The starting design is a 123-residue nanobody set against a fibronectin type III domain-containing protein from Bacillales.

Target: MTSLILGQKLPNAPANLTASNVTDTTADITWDAVDYEAGIEQYEIYRDGTMVDTRVGTSFADSGLTADTTYVYQVIAVGSNGLKSELSEELTVTTVPAV

Starting nanobody: EVQLVESGGGLVQPGRSLTLSCAASGFTFSNHAMGWYRQAPGKQRELVAAISGSSAKYADSVKGRFTISRDNAKNSIYLQMNSLRPEDTALYYCAILSPIYSKRTGNLGDEYWGQGTQVTVSS

All structures and binding outcomes here are computational estimates, and none has been measured. Residues are numbered sequentially along each chain, without an antibody scheme, and belong to the nanobody unless marked as the target's.

CDR3 runs along a target strand, where P99 and Y101 form backbone-to-backbone hydrogen bonds with target T94 and T92. Around them, L97 rests on target V96 and P97, S98 on target V22 and I100 on target A19, while R104 hydrogen-bonds to target N16. In CDR2, S52 bonds to the backbone of target V22, and K57 forms a salt bridge with target D24. Framework L47 lies against target P97 and V99. Each mutant is built from and compared with the incumbent, the best design so far.

For the L97W+S102L mutant, the predicted strength of binding shrinks sharply. No reliable bound arrangement emerges. Tryptophan may be too bulky where leucine meets target V96 and P97, although the change at 102, beside target E89 to L91, could also contribute.

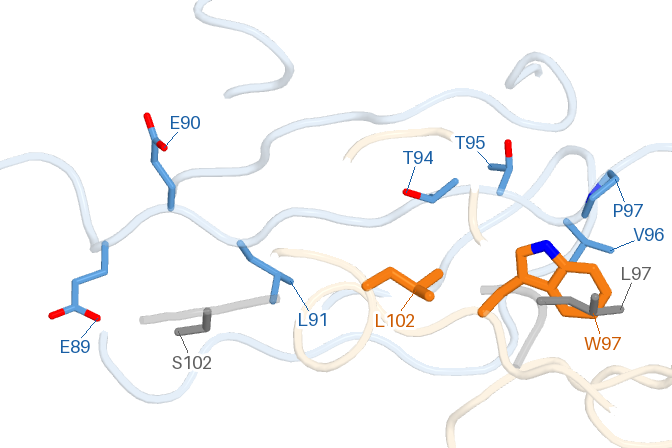
L97W+S102L overlaid on the incumbent's pose near target E89 to L91 and T94 to P97, with old side chains gray, new ones orange and target residues blue. These views use one predicted model apiece and draw its polar contacts as dashes; the text follows the consensus of the predictions, so the two can differ.

The expected effect of L97I+S98N+P99Q+Y101E on affinity is strongly detrimental. Much of the CDR3 contact surface changes at once, and the nanobody can no longer be placed with confidence. No single mutation can be blamed.

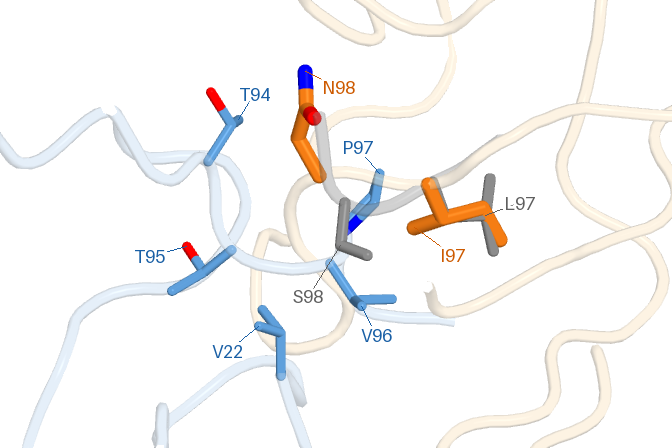
S98N and L97I overlaid on the incumbent's pose, with target V22 and T94 to P97.

According to the structural model, S52A+S102T greatly decreases binding to the target. Alanine lacks the hydroxyl that S52 offers to the backbone of target V22. That is a plausible cost, but there is no dependable complex in which to check it.

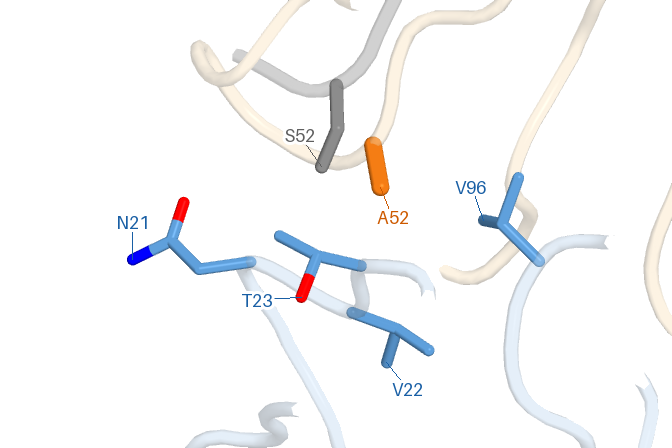
S52A beside target N21, V22, T23 and V96.

With N31S+Y101L in place, the nanobody is predicted to bind far more loosely. N31 only grazes target T18 to N21, whereas Y101 lies on target T92. Leucine could make the same backbone bond, so the missing ring is a suspect, though the mutant's placement is uncertain.

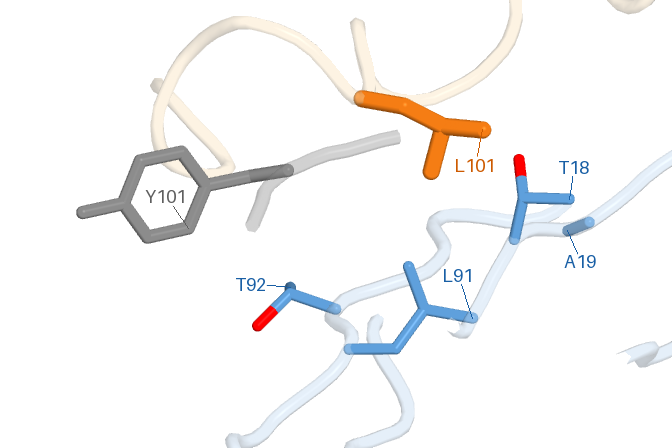
Y101L overlaid on the incumbent's pose, with target T18, A19, L91 and T92.

For A59F+S102Y, the computed strength of binding falls steeply. Both small residues sit at the fringe, A59 by target V99 and S102 by target E89 to L91. No convincing complex forms, perhaps because one or both sites lack room for a ring.

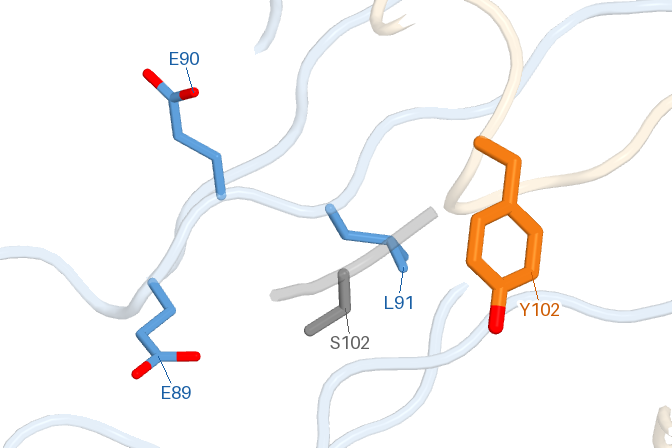
S102Y overlaid on the incumbent's pose, with target E89, E90 and L91.

The expected effect of P99I+S102T on affinity is beneficial, and this mutant becomes the incumbent. I99 keeps proline's backbone bond and packing with target T94. T102, a methyl group larger than serine, now packs against target E89 and L91 and hydrogen-bonds to that glutamate. The backbones of K103 and R104 also bond to target E89, and I100 reaches target V22. Since S102T fares badly alongside S52A, context seems to matter: removing the rigid proline may let the loop settle.

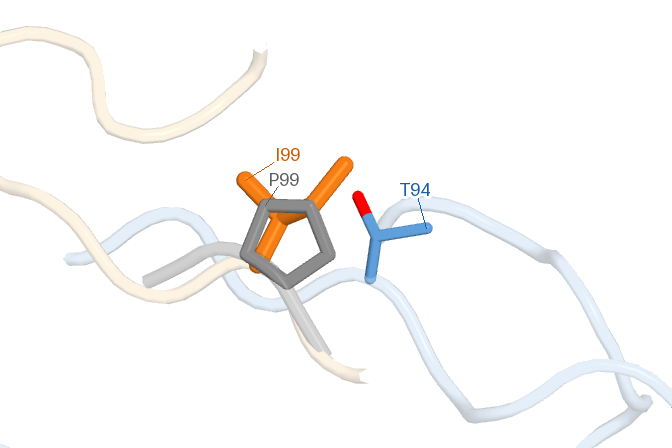
P99I beside target T94.

According to the model, G53N+R104Y greatly weakens binding. Tyrosine cannot reproduce the salt bridge that R104 now makes with target E89, and asparagine adds bulk near target N21. Either might explain why no clear binding mode is found.

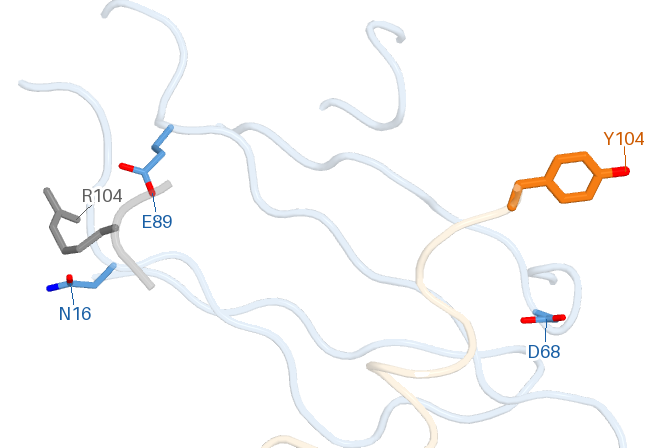
R104Y overlaid on the incumbent's pose, with target N16, D68 and E89.

Once I99H+I100W+T102A+R104N is introduced, the nanobody is expected to bind much more loosely. Its position becomes uncertain. The mutations remove the hydroxyl and the charge that engage target E89, and they put a large ring where I100 fits against target A19 and V22.

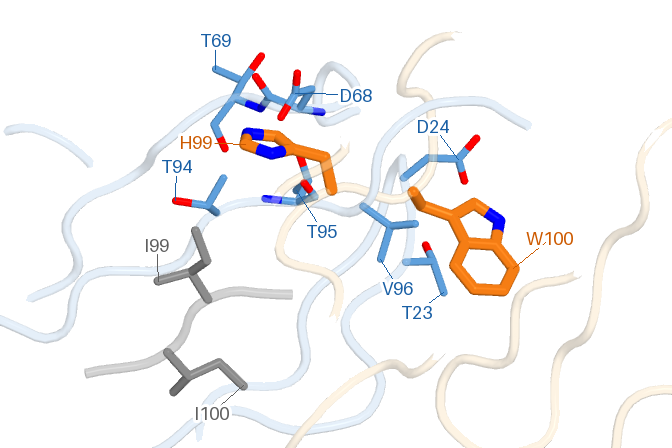
I100W and I99H overlaid on the incumbent's pose, with target T23, D24, D68, T69 and T94 to V96.

For L97M+Y101R, the predicted strength of binding drops sharply. A more flexible chain replaces the leucine on target V96, and a charged one replaces the ring on target T92. Both could loosen packing, but no trustworthy structure shows how.

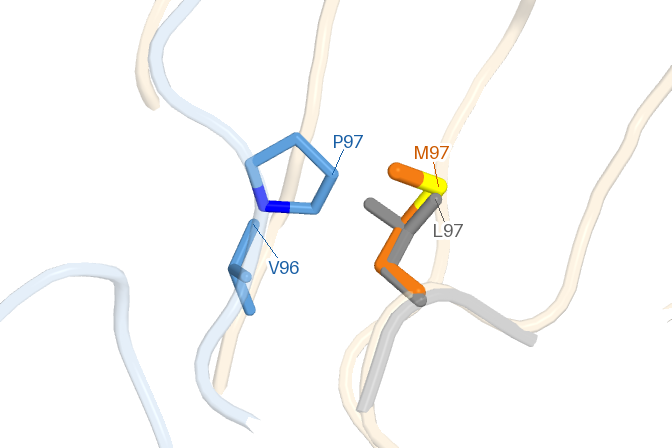
L97M beside target V96 and P97.

The computed effect of I99K+G109L on affinity is beneficial, so both mutations are carried forward. K99 preserves the backbone bond and packing with target T94, plausibly using the hydrocarbon part of its side chain for the latter. L109 makes no lasting contact. R104 gains packing on target N16 and a bond to the backbone of target L17, while the K103 and R104 backbones release target E89. This mixed exchange does not clearly explain the gain.

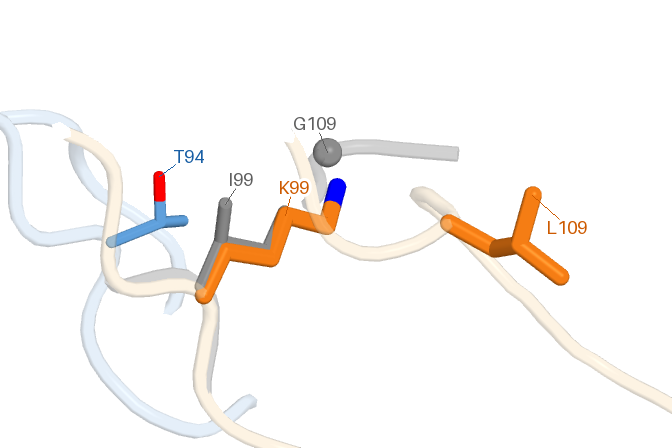
I99K+G109L, with target T94.

According to the model, N107E+E111P leaves binding essentially unaffected, and the incumbent stays. Neither position holds the target steadily before or after. L47 picks up packing on target P97, with no evident benefit.

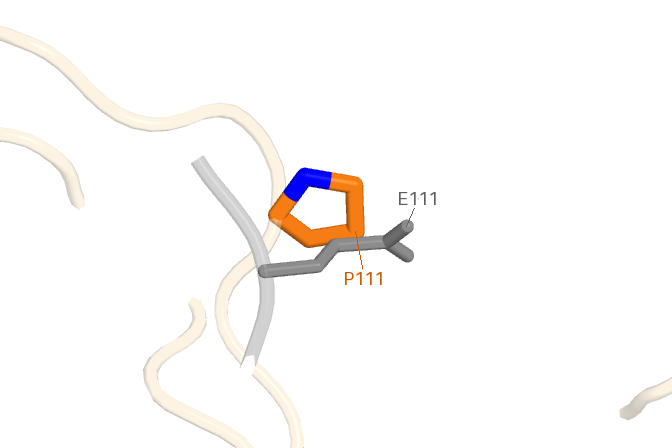
E111P, with no target residue close enough to draw.

With N31L+H32Y+S52A+R104S in place, the nanobody is predicted to bind more tightly, and all four mutations join the incumbent. S104 gives up arginine's salt bridge and its contacts with target N16 and L17, but hydrogen-bonds to target E89 through both backbone and side chain. A52 trades the bond to target V22 for packing on target T23, and L47 gains contact with target P97. L31 remains peripheral, and Y32 has no steady contact. The credit cannot be divided, but the S52 hydroxyl is evidently dispensable in this setting.

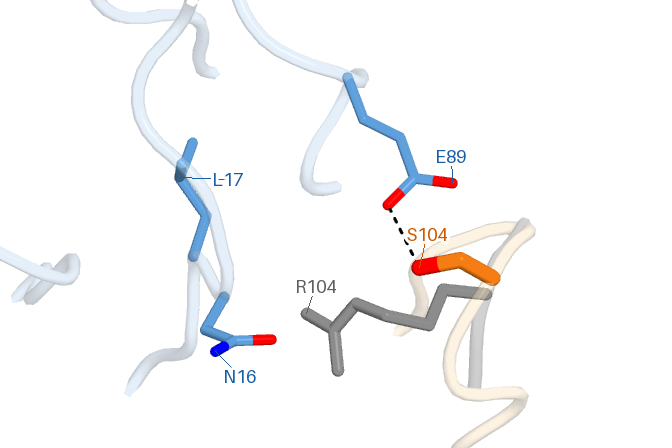
R104S beside target N16, L17 and E89.

For A52S+K103S, the modelled strength of binding shrinks greatly. No reliable complex is obtained. Serine returns a polar group to the spot where alanine meets target T23. K103 only brushes target E89, but its positive charge may help near that acidic residue.

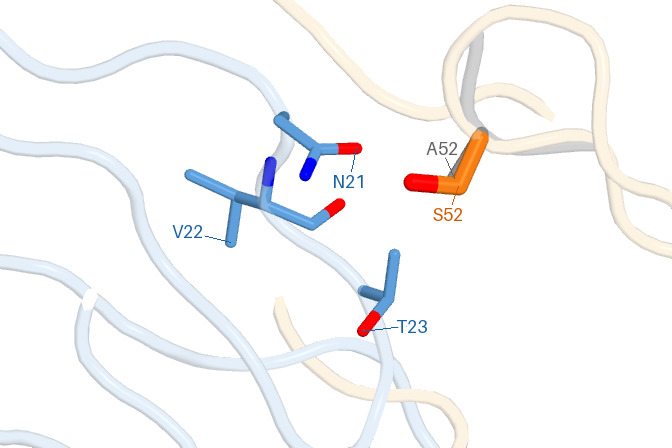
A52S overlaid on the incumbent's pose, with target N21, V22 and T23.

The expected effect of A59T+S98K+I100L+T102N on affinity is severely detrimental. The mutations alter side chains that rest on target A19, V22 and L91, and the binding mode becomes unclear. A long lysine and a polar asparagine may suit this nonpolar surface poorly.

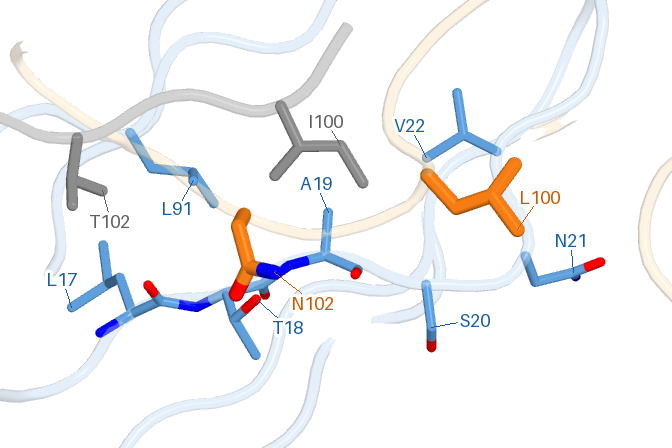
I100L and T102N overlaid on the incumbent's pose, with target L17 to V22 and L91.

According to the model, Y101E+T102R greatly decreases binding. E101 retains the backbone bond to target T92, while R102 leaves target L91 and bonds to the backbone of target L17. The new bond may not repay the lost packing, and glutamate may be unwelcome near target E89 and E90.

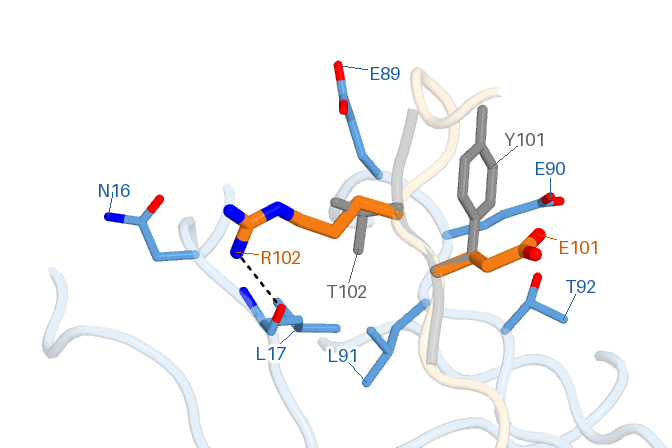
T102R and Y101E beside target N16, L17 and E89 to T92.

Once L31S+A50W+K99L+Y101S is introduced, the nanobody is predicted to bind more loosely. W50 gains packing on target T23, D24 and V96, but A52 loses target T23, and position 31 loses its glancing contact. Both backbone bonds at 99 and 101 survive. The tryptophan may simply displace its neighbor, and losing the ring at 101 may add a cost.

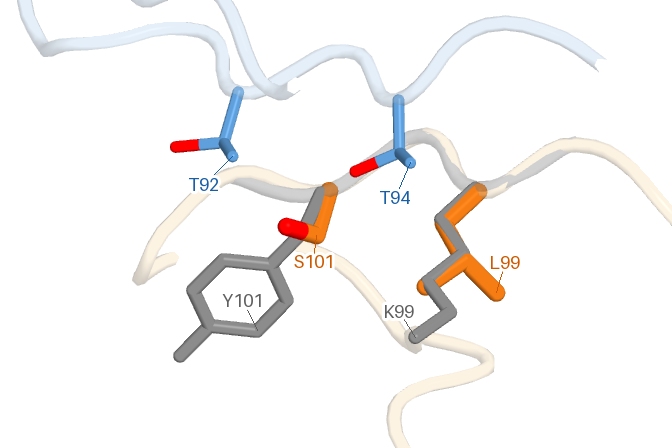
K99L and Y101S beside target T92 and T94.

For I100L+Y101H, the computed strength of binding falls markedly. L100 keeps target A19 but exchanges target V22 for V93, suggesting that side-chain branching matters here. H101 keeps its backbone bond and packs on target T92, so the contacts alone hardly explain so large a loss.

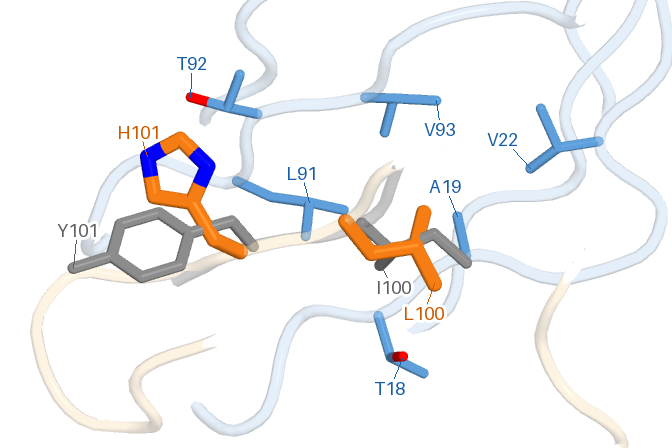
I100L+Y101H beside target T18, A19, V22 and L91 to V93.

The predicted effect of K99S+Y101R on affinity is strongly detrimental. Both backbone bonds persist and R101 lies against target T92, but the short S99 no longer packs on target T94. Strand pairing alone appears insufficient without suitable side chains.

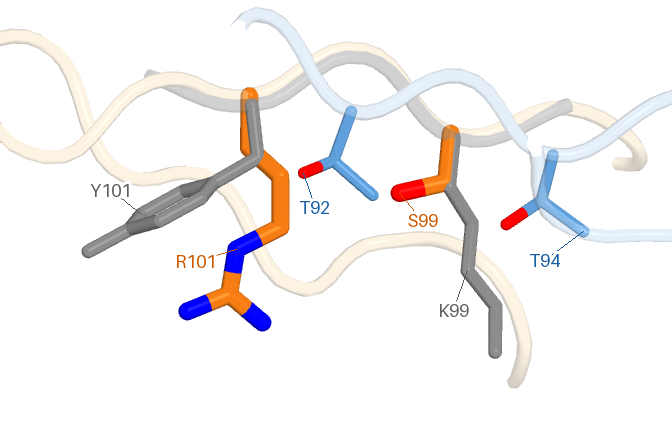
K99S+Y101R beside target T92 and T94.

According to the model, K57S+I100V greatly reduces binding. S57 still touches target V99 but loses the salt bridge to target D24. V100, one carbon shorter than isoleucine, keeps target A19 and loses target V22. Either loss, or both, could be responsible.

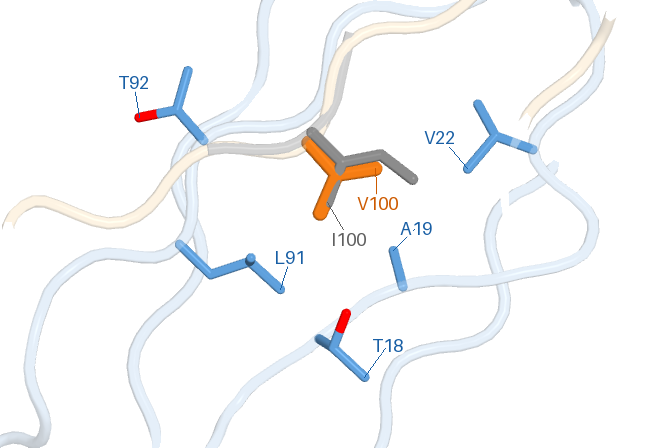
I100V beside target T18, A19, V22, L91 and T92.

The best design overall carries N31L+H32Y+S52A+P99K+S102T+R104S+G109L. Its interface is modelled with confidence, and it is predicted to bind far better than the start.

Final nanobody: EVQLVESGGGLVQPGRSLTLSCAASGFTFSLYAMGWYRQAPGKQRELVAAIAGSSAKYADSVKGRFTISRDNAKNSIYLQMNSLRPEDTALYYCAILSKIYTKSTGNLLDEYWGQGTQVTVSS

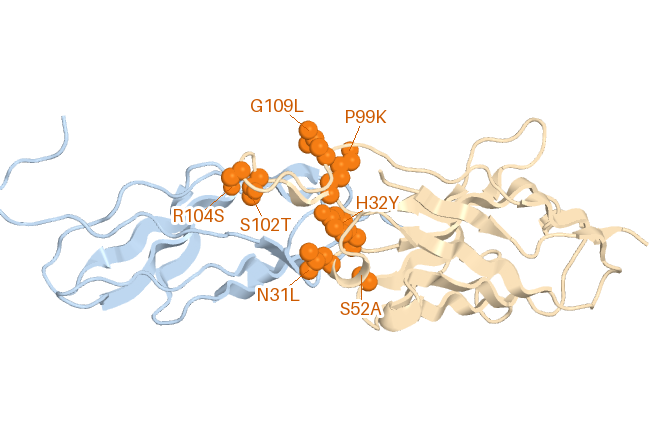
The final complex, with the target pale blue, the nanobody pale orange and side chains that differ from the start as orange spheres.

Against this target, the predictions favor a CDR3 whose backbone pairs with target T94 and T92 through positions 99 and 101. Position 99 seems to need enough side chain to pack on target T94, as isoleucine and lysine do. Tyrosine is the safest choice at 101, since every mutant replacing it fares worse, although none changes it alone. The favored packing puts leucine at 97 on target V96, a small serine at 98 on target V22, isoleucine at 100 across target A19 and V22, and threonine at 102 on target L91.

Around this core, the predictions favor lysine at 57 for target D24, a hydrogen-bonding residue such as serine at 104 for target E89, and leucine at 47 for target P97 and V99. Alanine at 52 fits against target T23 in the final setting. They argue against large rings at 50, 97, 100 and 102, and against shortening the side chains at 57, 99 and 100. Because all these preferences come from combined mutations, each is best retested whenever its neighbors change.